# Designing an antibody Fv against a bacterial PIN domain-containing protein

The target is a bacterial PIN domain-containing protein: MSEANGTYFIDTNIWLYAFFQTESGTNKQKIARSLIENKNVVVSTQVINEVCVNLIKKALMSETEIQPLIQDFYTRYQVIEFNCQILMNASRLRQSYNLSFWDSLFVACALEAGVETLYSEDMQNGLIVSEHLRIVNPFEPSEG

The starting Fv, numbered sequentially along each chain: VH: EVQLQQSGPELVKPGASVKMSCKASGYDSTKYLMHWVKQKPGQGLEWIGYIDPGDDSTKYNEKFKGKATLTSDKSSSTAYMELSSLTSEDSAVYYCARLDIDSYWGQGTLVTVSA VL: DIVMTQSPATLSVTPGDRVSLSCRASQSILFQVHWYRQKSHESPRLLIKYASKLDSGIPSRFSGSGSGSDFTLSINSVEPEDVGVYYCQNLFTLSATFGSGTKLEIK

Folding the sequences together gives this model.
């Protein structure tokens, strides 16, 4: 249980597994909750927005409930906000890697934060970006 | 229709062990954690630990490591807790519970440790 | 580990009073709190899910609010049947830790 030692970026789907007990209701939630318990988690404003969209749609949260949740993200975690440099870097990443528009922004924010690991279910597991950021699917076996 | 049926009360001597059961029905027990909770008379709820019946993994409150052992039997949808080296401090009601987006509790098993 | 601290320990009220029960987590747990009521000789009963959502069958006089580390359960007009002990539960981690409880009594 030492996967929570460092600082890492977590994309949206892992947050959703942590928050929603679904019919998949197995190891994915356990893994996701262990990741978000680490105080050294990094997210972007895009992640917060996507989490909020899902909480509104799936958990029927009101805006009066969403507002304090946004503050909680800023209080508990490091939040990377978009700026021109991040947008430019995301565009360069799309030239160099097979990344979707929004995934490139996650990657650009992770690089800006200086983390070595980005946890994502949907991006290419094991991809190394800019020689030092590794994209990891935490739900796959280490060699899987 | 979710139900958690616990085994009956136990009167035991100090130093002995006791094993109690919690039978789940009305849902697929392999898809949800089973939690165990202690409540001494007139006191609050104290989390002991959980077992995942799907893979038999467990997690314990540090206070109960060495005291409680959680196991499960998938074929009967039954979870078990064994308490070892009993003392008067172990006299309590013990609940099993499914604690996720919803909450379901067994009726409790009273354990009385009597010299 | 996350410690849940409840206050007050006991609350004595008159039927019809509006009351608020406090629960504080030792760190931010976002909205991941459940509230229970336990009547004498019964198992706990889920009242409020995810800090603010009433469970099915719970009267509308109950409400929950709060976020981060500070949460409140409110009863806008206490009825005699509301006597019992109220617990908050951490849902943020799989270690399902509970607060110490608030006992609600009728004068």
């Amino acid at each position: 249980m030492s996967e929570a030692n460092g600082t890492y970026f977590i994309d949206t789907n892992i947050w959703l597994y942590a928050f929603f007990q679904t019919e998949s209701g197995t190891n994915k939630q356990k893994i996701a909750r262990s990741l978000i318990e680490n105080k050294n988690v990094v997210v972007s404003t895009q992640v917060i927005n996507e989490v909020c969209v899902n909480l509104i749609k799936k958990a029927l949260m009101s805006e009066t409930e969403i507002q304090p949740l946004i503050q909680d993200f800023y209080t508990r975690y490091q939040v990377i906000e978009f700026n021109c440099q991040i947008l430019m870097n995301a565009s360069r990443l799309r030239q160099s890697y097979n990344l979707s528009f929004w995934d490139s922004l996650f990657v650009a924010c992770a690089l800006e934060a200086g983390v070595e690991t980005l946890y994502s279910e949907d991006m290419q597991n094991g991809l190394i970006v800019s020689e030092h950021l590794r994209i990891v699917n935490p739900f796959e076996p280490s060699e899987g | 229709e979710v139900q958690l049926q616990q085994s009956g009360p136990e009167l035991v001597k100090p130093g002995a062990s006791v094993k109690m059961s919690c039978k789940a029905s009305g849902y697929d027990s392999t898809k949800y954690l089973m939690h165990w909770v202690k409540q001494k008379p007139g006191q609050g709820l104290e989390w002991i630990g959980y077992i995942d019946p799907g893979d038999d993994s467990t997690k314990y409150n540090e206070k109960f490591k060495g005291k409680a052992t959680l196991t499960s039997d998938k074929s009967s949808s039954t979870a078990y807790m064994e308490l070892s080296s009993l003392t008067s401090e172990d006299s309590a009601v013990y609940y099993c519970a499914r604690l996720d987006i919803d909450s379901y509790w067994g009726q409790g098993t009273l354990v009385t440790v009597s010299a | 580990d996350i410690v849940m601290t409840q206050s007050p320990a006991t609350l004595s009220v008159t039927p019809g009073d509006r009351v608020s029960l406090s629960c504080r987590a030792s760190q931010s747990i976002l909205f991941q709190v459940h509230w229970y009521r336990q009547k004498s000789h019964e198992s706990p009963r889920l009242l409020i899910k995810y800090a603010s959502k009433l469970d099915s069958g719970i009267p509308s006089r109950f409400s929950g609010s709060g976020s981060g580390s500070d949460f409140t359960l409110s009863i806008n007009s206490v009825e005699p049947e509301d006597v019992g002990v109220y617990y908050c539960q951490n849902l943020f981690t799989l270690s399902a830790t509970f607060g110490s409880g608030t006992k609600l009594e009728i004068k």

All structures and outcomes here are computed rather than measured, with each effect derived by comparing predicted interfaces.

## 1. Heavy-chain Asp55Glu / light-chain Ser52Arg

Does this pair of mutations tend to improve or spoil binding?

Result: It is predicted to spoil it badly, and no reliable complex emerges. In the starting design, heavy-chain Asp55 forms a salt bridge with target Lys30, and light-chain Ser52 hydrogen-bonds to target Glu65. Glutamate keeps the charge and arginine could pair with Glu65, but both are longer and may overshoot their partners. Either could be responsible.

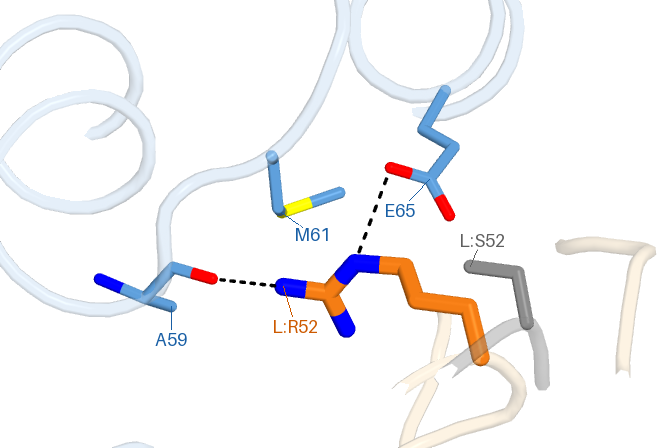
Light-chain Ser52Arg near target Ala59, Met61 and Glu65, with the old side chain gray, the new one orange and target residues blue. Dashes in these pictures mark polar contacts in a single prediction; some don't hold up in repeat predictions, and the text doesn't count them.

## 2. Heavy-chain Asp100Ser

What happens to binding in this mutant?

Result: It is predicted to go down. Both aspartate and serine only graze target Gln21 from CDR-H3, so the local contacts do not explain the drop. Elsewhere, the backbone of light-chain Phe92 loses its hydrogen bond to target Arg33, which may reflect a small shift in how the Fv sits.

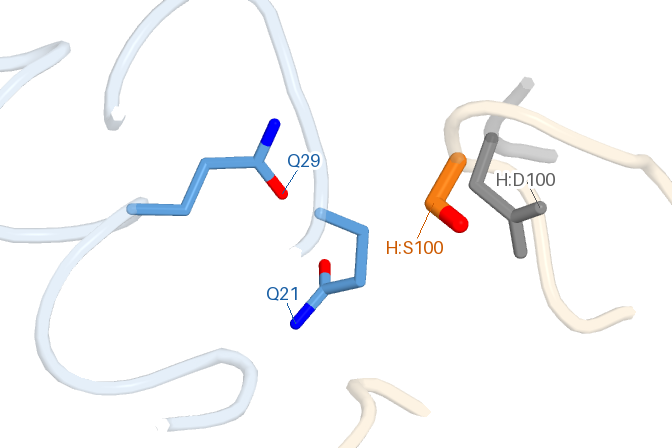
Heavy-chain Asp100Ser with target Gln21 and Gln29.

## 3. Light-chain Lys53Phe/Phe92Met

Does this mutant bind less or more avidly than the current lead, still the starting design?

Result: Far less avidly, by prediction, with no dependable binding mode. Lys53 in CDR-L2 forms a salt bridge with target Glu65, hydrogen-bonds to the backbone of Leu60 and rests against Met61. Phenylalanine can supply neither polar interaction. In CDR-L3, methionine replaces a ring that lies against target Ile36, Glu37 and Arg76. Both losses are plausible causes.

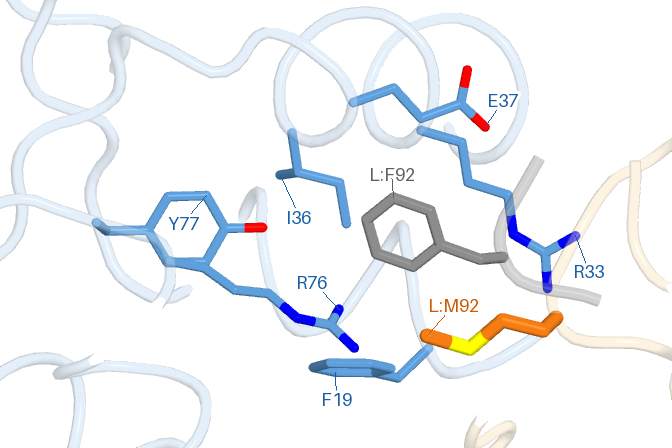
Light-chain Phe92Met with target Phe19, Arg33, Ile36, Glu37, Arg76 and Tyr77.

## 4. Light-chain Leu30Asn

Is this mutant better, worse or a tie?

Result: Much worse, as modelled, and the Fv no longer docks convincingly. Leu30 in CDR-L1 nestles against target Phe19, Leu69 and Asp72. Asparagine is similar in size but polar, and burying its amide against Phe19 and Leu69 would probably cost hydrogen bonds to water with little in return.

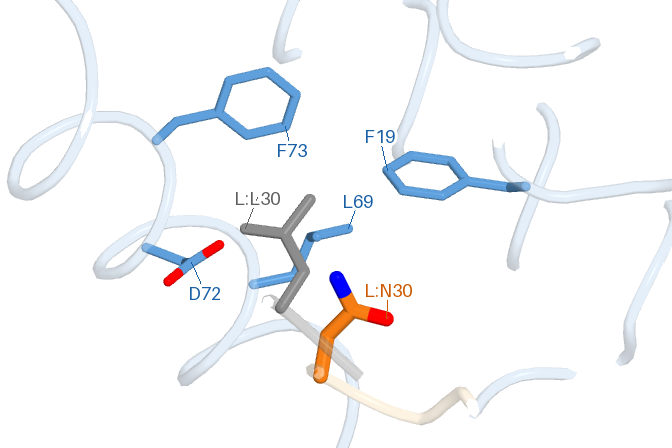
Light-chain Leu30Asn with target Phe19, Leu69, Asp72 and Phe73.

## 5. Heavy-chain Tyr50His / light-chain Ser28Arg

Does this mutant hold the target more tightly?

Result: Seemingly not; its predicted grip loosens. Light-chain Ser28 lies against target Arg76 and hydrogen-bonds to it through the backbone. Arginine keeps that bond, adds a salt bridge to target Asp72 and leans on Thr75. Heavy-chain Lys31 also reaches target Gly25.

Against these gains, histidine gives up heavy-chain Tyr50's faint contact with target Lys30, and the bond from light-chain Phe92 to target Arg33 disappears. The mutations cannot be separated, but a new salt bridge evidently does not guarantee a better design.

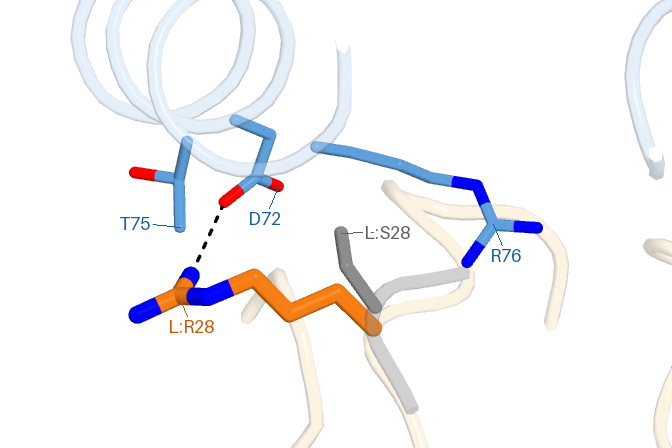
Light-chain Ser28Arg with target Asp72, Thr75 and Arg76.

## 6. Light-chain Leu30Ile/Thr93Met

How do these mutations affect the bound state?

Result: It is predicted to be strongly destabilised, leaving no trustworthy pose. Isoleucine is as hydrophobic as Leu30 but branches closer to the backbone, which may spoil the fit against target Phe19 and Leu69. Methionine puts a long nonpolar chain where Thr93 touches target Glu37. Either or both could be at fault.

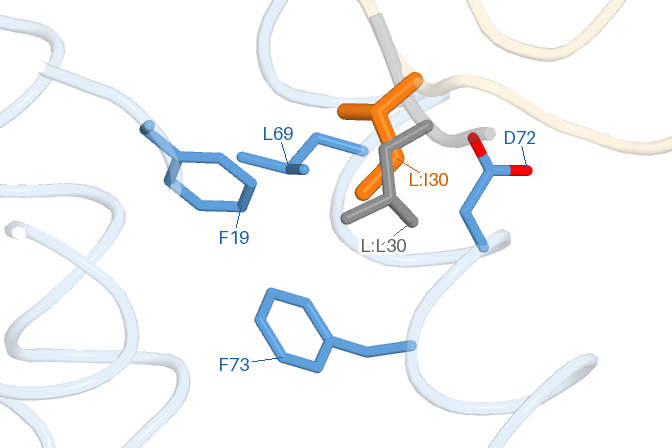
Light-chain Leu30Ile with target Phe19, Leu69, Asp72 and Phe73.

## 7. Heavy-chain Asp100Thr / light-chain Leu30Pro

Does this combination tend to improve or spoil binding?

Result: It is predicted to spoil it severely, and the complex becomes uncertain. Proline lacks leucine's reach toward target Phe19 and Leu69 and constrains the CDR-L1 backbone. That makes it a natural suspect, although heavy-chain Asp100, which only brushes target Gln21, also proved sensitive in mutant 2.

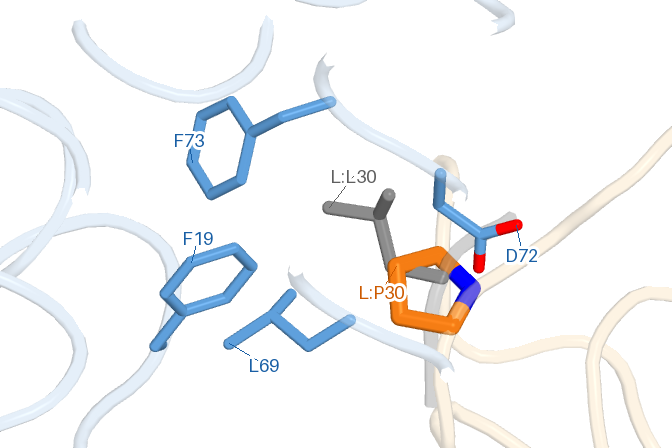
Light-chain Leu30Pro with target Phe19, Leu69, Asp72 and Phe73.

## 8. Light-chain Thr93Ile

What happens to binding in this mutant?

Result: It is expected to fall sharply, with no credible docked structure. Thr93 sits against target Glu37. Isoleucine keeps the branched shape but replaces the hydroxyl with a larger nonpolar group, probably a poor neighbour for a carboxylate. Since position 93 alone can do this much damage, mutant 6 says little about isoleucine at position 30.

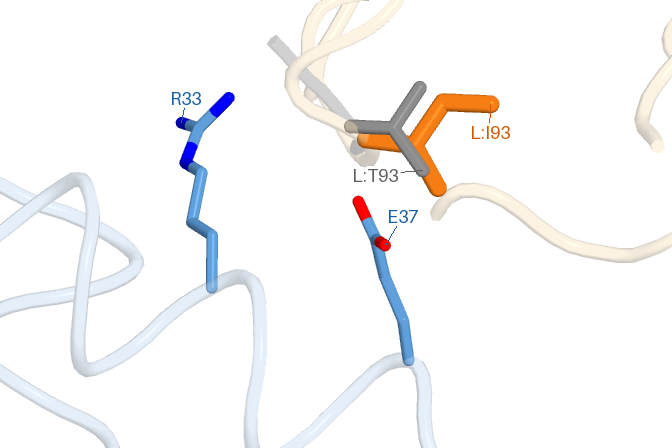
Light-chain Thr93Ile with target Arg33 and Glu37.

## 9. Light-chain Leu94Asn

Does this mutant bind less or more avidly than the current lead?

Result: More avidly, according to the prediction. Leu94 in CDR-L3 rests on target Lys30 and Arg33. Asparagine keeps those contacts and adds hydrogen bonds to the backbone of Lys30 and to Ser34, so an amide appears to suit this polar stretch of helix.

The interface also adjusts elsewhere. Heavy-chain Lys31 gains backbone hydrogen bonding to target Thr26, and heavy-chain Tyr32 meets target Gly25. Light-chain Gln32 and Phe92 lose their bonds to target Arg33, and light-chain Lys53 loses its bond to target Leu60. Leu94Asn is carried forward in the new lead.

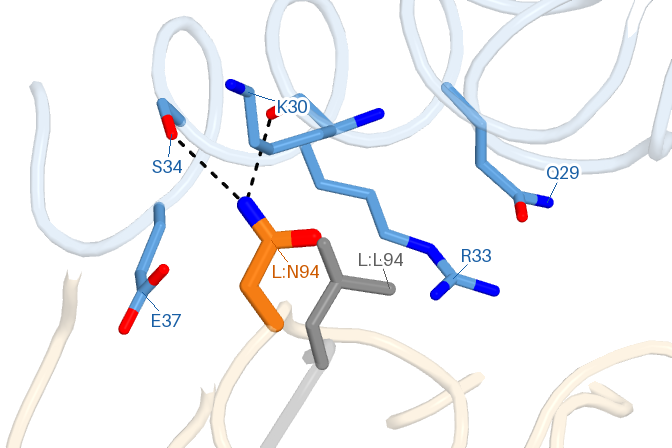
Light-chain Leu94Asn with target Gln29, Lys30, Arg33, Ser34 and Glu37.

## 10. Light-chain Asn94Tyr

Better, worse or a tie?

Result: Far worse in the model, which finds no convincing complex. Tyrosine can hydrogen-bond too, but its hydroxyl sits beyond a bulky ring. It probably cannot reproduce asparagine's bonds to target Lys30 and Ser34, and may crowd a site that accommodates the smaller leucine and asparagine. Asn94 stays.

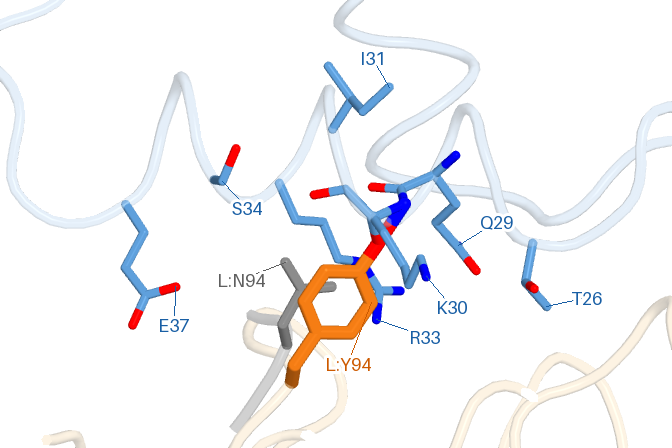
Light-chain Asn94Tyr with target Thr26, Gln29, Lys30, Ile31, Arg33, Ser34 and Glu37.

## 11. Heavy-chain Asp100Ser

With light-chain Asn94 in place, does this mutant hold the target more tightly?

Result: Seemingly not; its predicted grip stays similar. In the current lead, Asp100 lies against target Gln21 and Thr26, while serine makes no lasting contact. Other residues may compensate: heavy-chain Tyr32 meets target Gln21, light-chain Tyr50 meets target Phe20, and light-chain Lys53 regains its bond to target Leu60. The same mutation hurt in mutant 2, so its effect seems to depend on the background. Asp100 is kept.

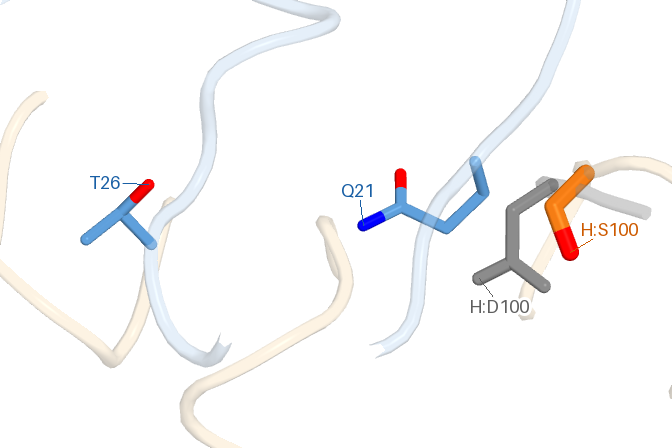
Heavy-chain Asp100Ser with target Gln21 and Thr26.

## 12. Heavy-chain Ser57Gly

How does this mutation affect the bound state?

Result: Its predicted stability is essentially unaltered. Glycine removes the CDR-H2 hydrogen bond from Ser57 to target Lys30. Heavy-chain Leu33 and Asp100 also lose contact with target Thr26, as does light-chain Phe92 with target Arg76. Perhaps the serine is dispensable because heavy-chain Asp52 and Asp55 already pair with Lys30. The current lead stands.

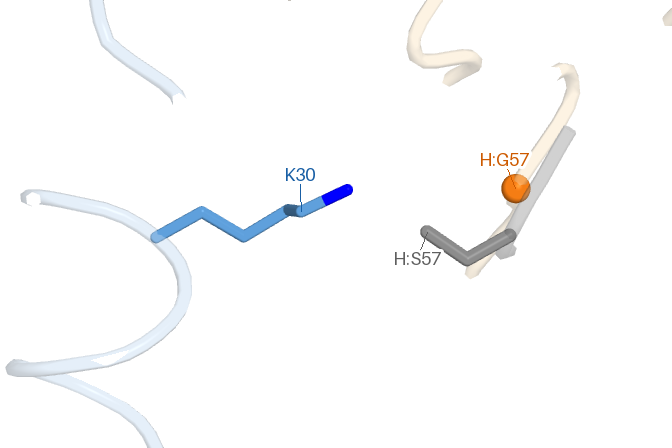
Heavy-chain Ser57Gly with target Lys30.

## 13. Heavy-chain Ile101Thr

Does this mutation tend to improve or spoil binding?

Result: It is predicted to improve it. Ile101 in CDR-H3 presses on target Gln21 and hydrogen-bonds to it through its own backbone. Threonine instead uses its side chain to bond to the backbone of Gln21.

Light-chain Phe31 and Tyr50 now reach target Phe20, and light-chain Gln32 bonds to the backbone of target Phe19. Heavy-chain Leu33 loses contact with target Lys30, and light-chain Phe92 with target Arg76. A smaller, polar residue may let this part of the target settle closer. Thr101 joins the lead.

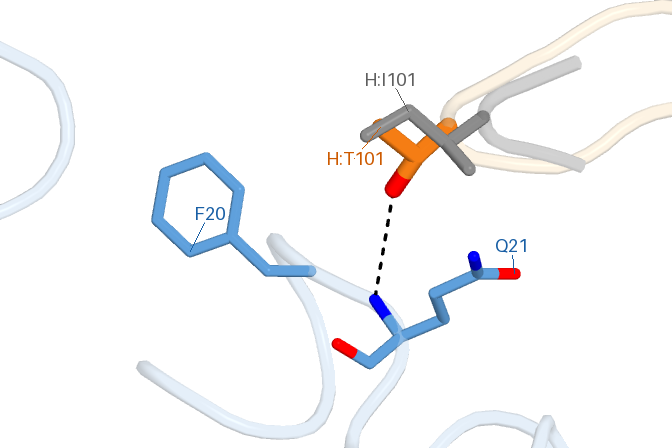
Heavy-chain Ile101Thr with target Phe20 and Gln21.

## 14. Heavy-chain Thr101Ser / light-chain Gln32Met

What happens to binding in this mutant?

Result: It is predicted to go up. Serine gives up threonine's bond to target Gln21 and only skims Phe19, Phe20 and Gln21. Methionine loses glutamine's bond to the backbone of target Phe19 but still lies against that residue, and light-chain Phe31 gains contact with target Met61.

Better nonpolar packing may outweigh the lost hydrogen bonds, though neither mutation can take the credit alone. Both are carried forward.

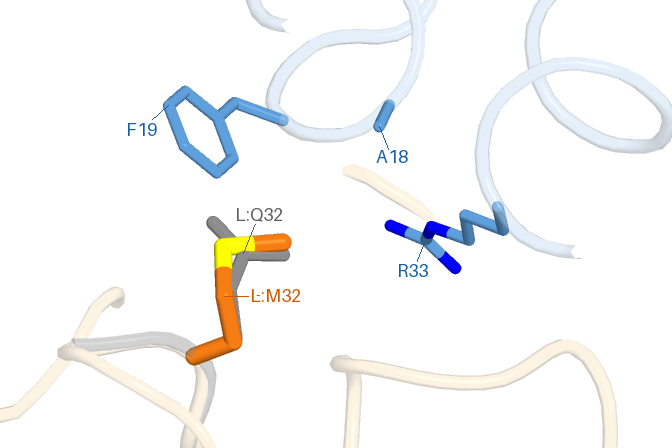
Light-chain Gln32Met with target Ala18, Phe19 and Arg33.

## 15. Light-chain Met32Ala

Does this mutant bind less or more avidly than the current lead?

Result: Less avidly, as computed. Alanine makes no lasting target contact where methionine touched Phe19. Glutamine and methionine both span that gap, so reach seems to matter here. This supports keeping Met32, without showing that it beats glutamine.

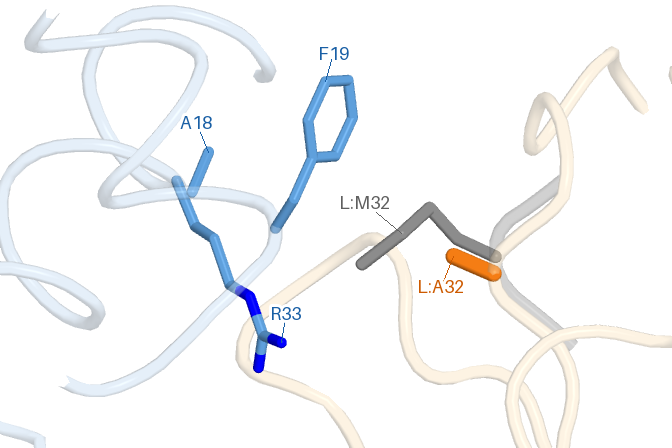
Light-chain Met32Ala with target Ala18, Phe19 and Arg33.

## 16. Heavy-chain Lys31Pro / light-chain Leu30Val

Is this mutant better, worse or a tie?

Result: Much worse, by prediction. In CDR-H1, proline trades lysine's glancing contacts with target Glu23 and Thr26 for packing against Ser24. Valine keeps light-chain Leu30's contact with target Leu69 but loses Phe19 and Asp72, while light-chain Ser28 picks up a hydrogen bond to target Asp72. The shortened side chain is a plausible cause, although proline may contribute.

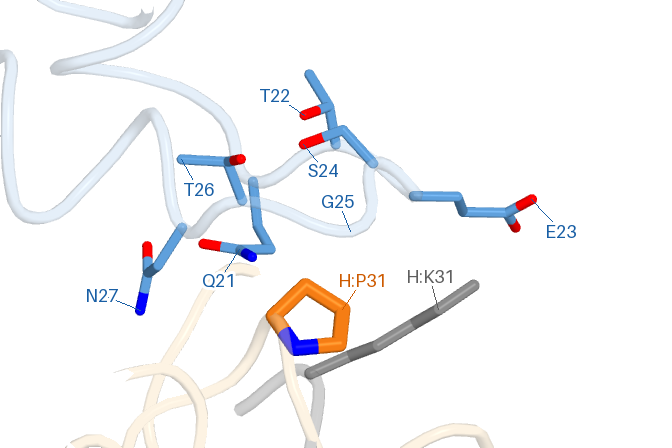
Heavy-chain Lys31Pro with target residues Gln21 through Asn27.

## The final design

The best design overall is mutant 14, predicted to bind far better than the start and with a confidently modelled interface. It carries heavy-chain Ile101Ser and light-chain Gln32Met/Leu94Asn.

Its sequence: VH: EVQLQQSGPELVKPGASVKMSCKASGYDSTKYLMHWVKQKPGQGLEWIGYIDPGDDSTKYNEKFKGKATLTSDKSSSTAYMELSSLTSEDSAVYYCARLDSDSYWGQGTLVTVSA VL: DIVMTQSPATLSVTPGDRVSLSCRASQSILFMVHWYRQKSHESPRLLIKYASKLDSGIPSRFSGSGSGSDFTLSINSVEPEDVGVYYCQNLFTNSATFGSGTKLEIK

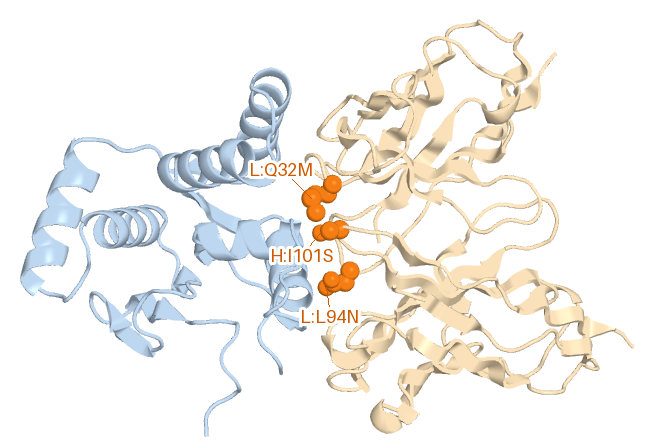
The final complex, with the target pale blue, the binder pale orange and side chains that differ from the start as orange spheres.

## What this target wants from a binder

The predictions favor nonpolar cover for target Phe19, Leu55, Met61 and Leu69, supplied by light-chain Leu30, Phe31 and Met32. Keep leucine at position 30: every mutant replacing it fared far worse, though only asparagine was tested alone. Position 32 seems to need enough length to reach Phe19.

Beside target Lys30, Ser34 and Glu37, they favor compact polar residues, namely light-chain Thr93 and Asn94. Avoid isoleucine at 93 and tyrosine at 94. Near target Gln21, a small hydroxyl-bearing residue at heavy-chain position 101 looks preferable to isoleucine.

Complementary polar contacts complete the modelled interface. Heavy-chain Asp52 and Asp55 pair with target Lys30, light-chain Ser52 and Lys53 with target Glu65, and light-chain Gln27 with target Arg76. Mutants altering Asp55, Ser52 or Lys53 did badly, but always with another mutation present, so these are best retained as a precaution. Heavy-chain Ser57 appears optional. Above all, the predictions favor side chains matched to each site in size and polarity, since an added salt bridge or hydrogen bond does not reliably mean a better design.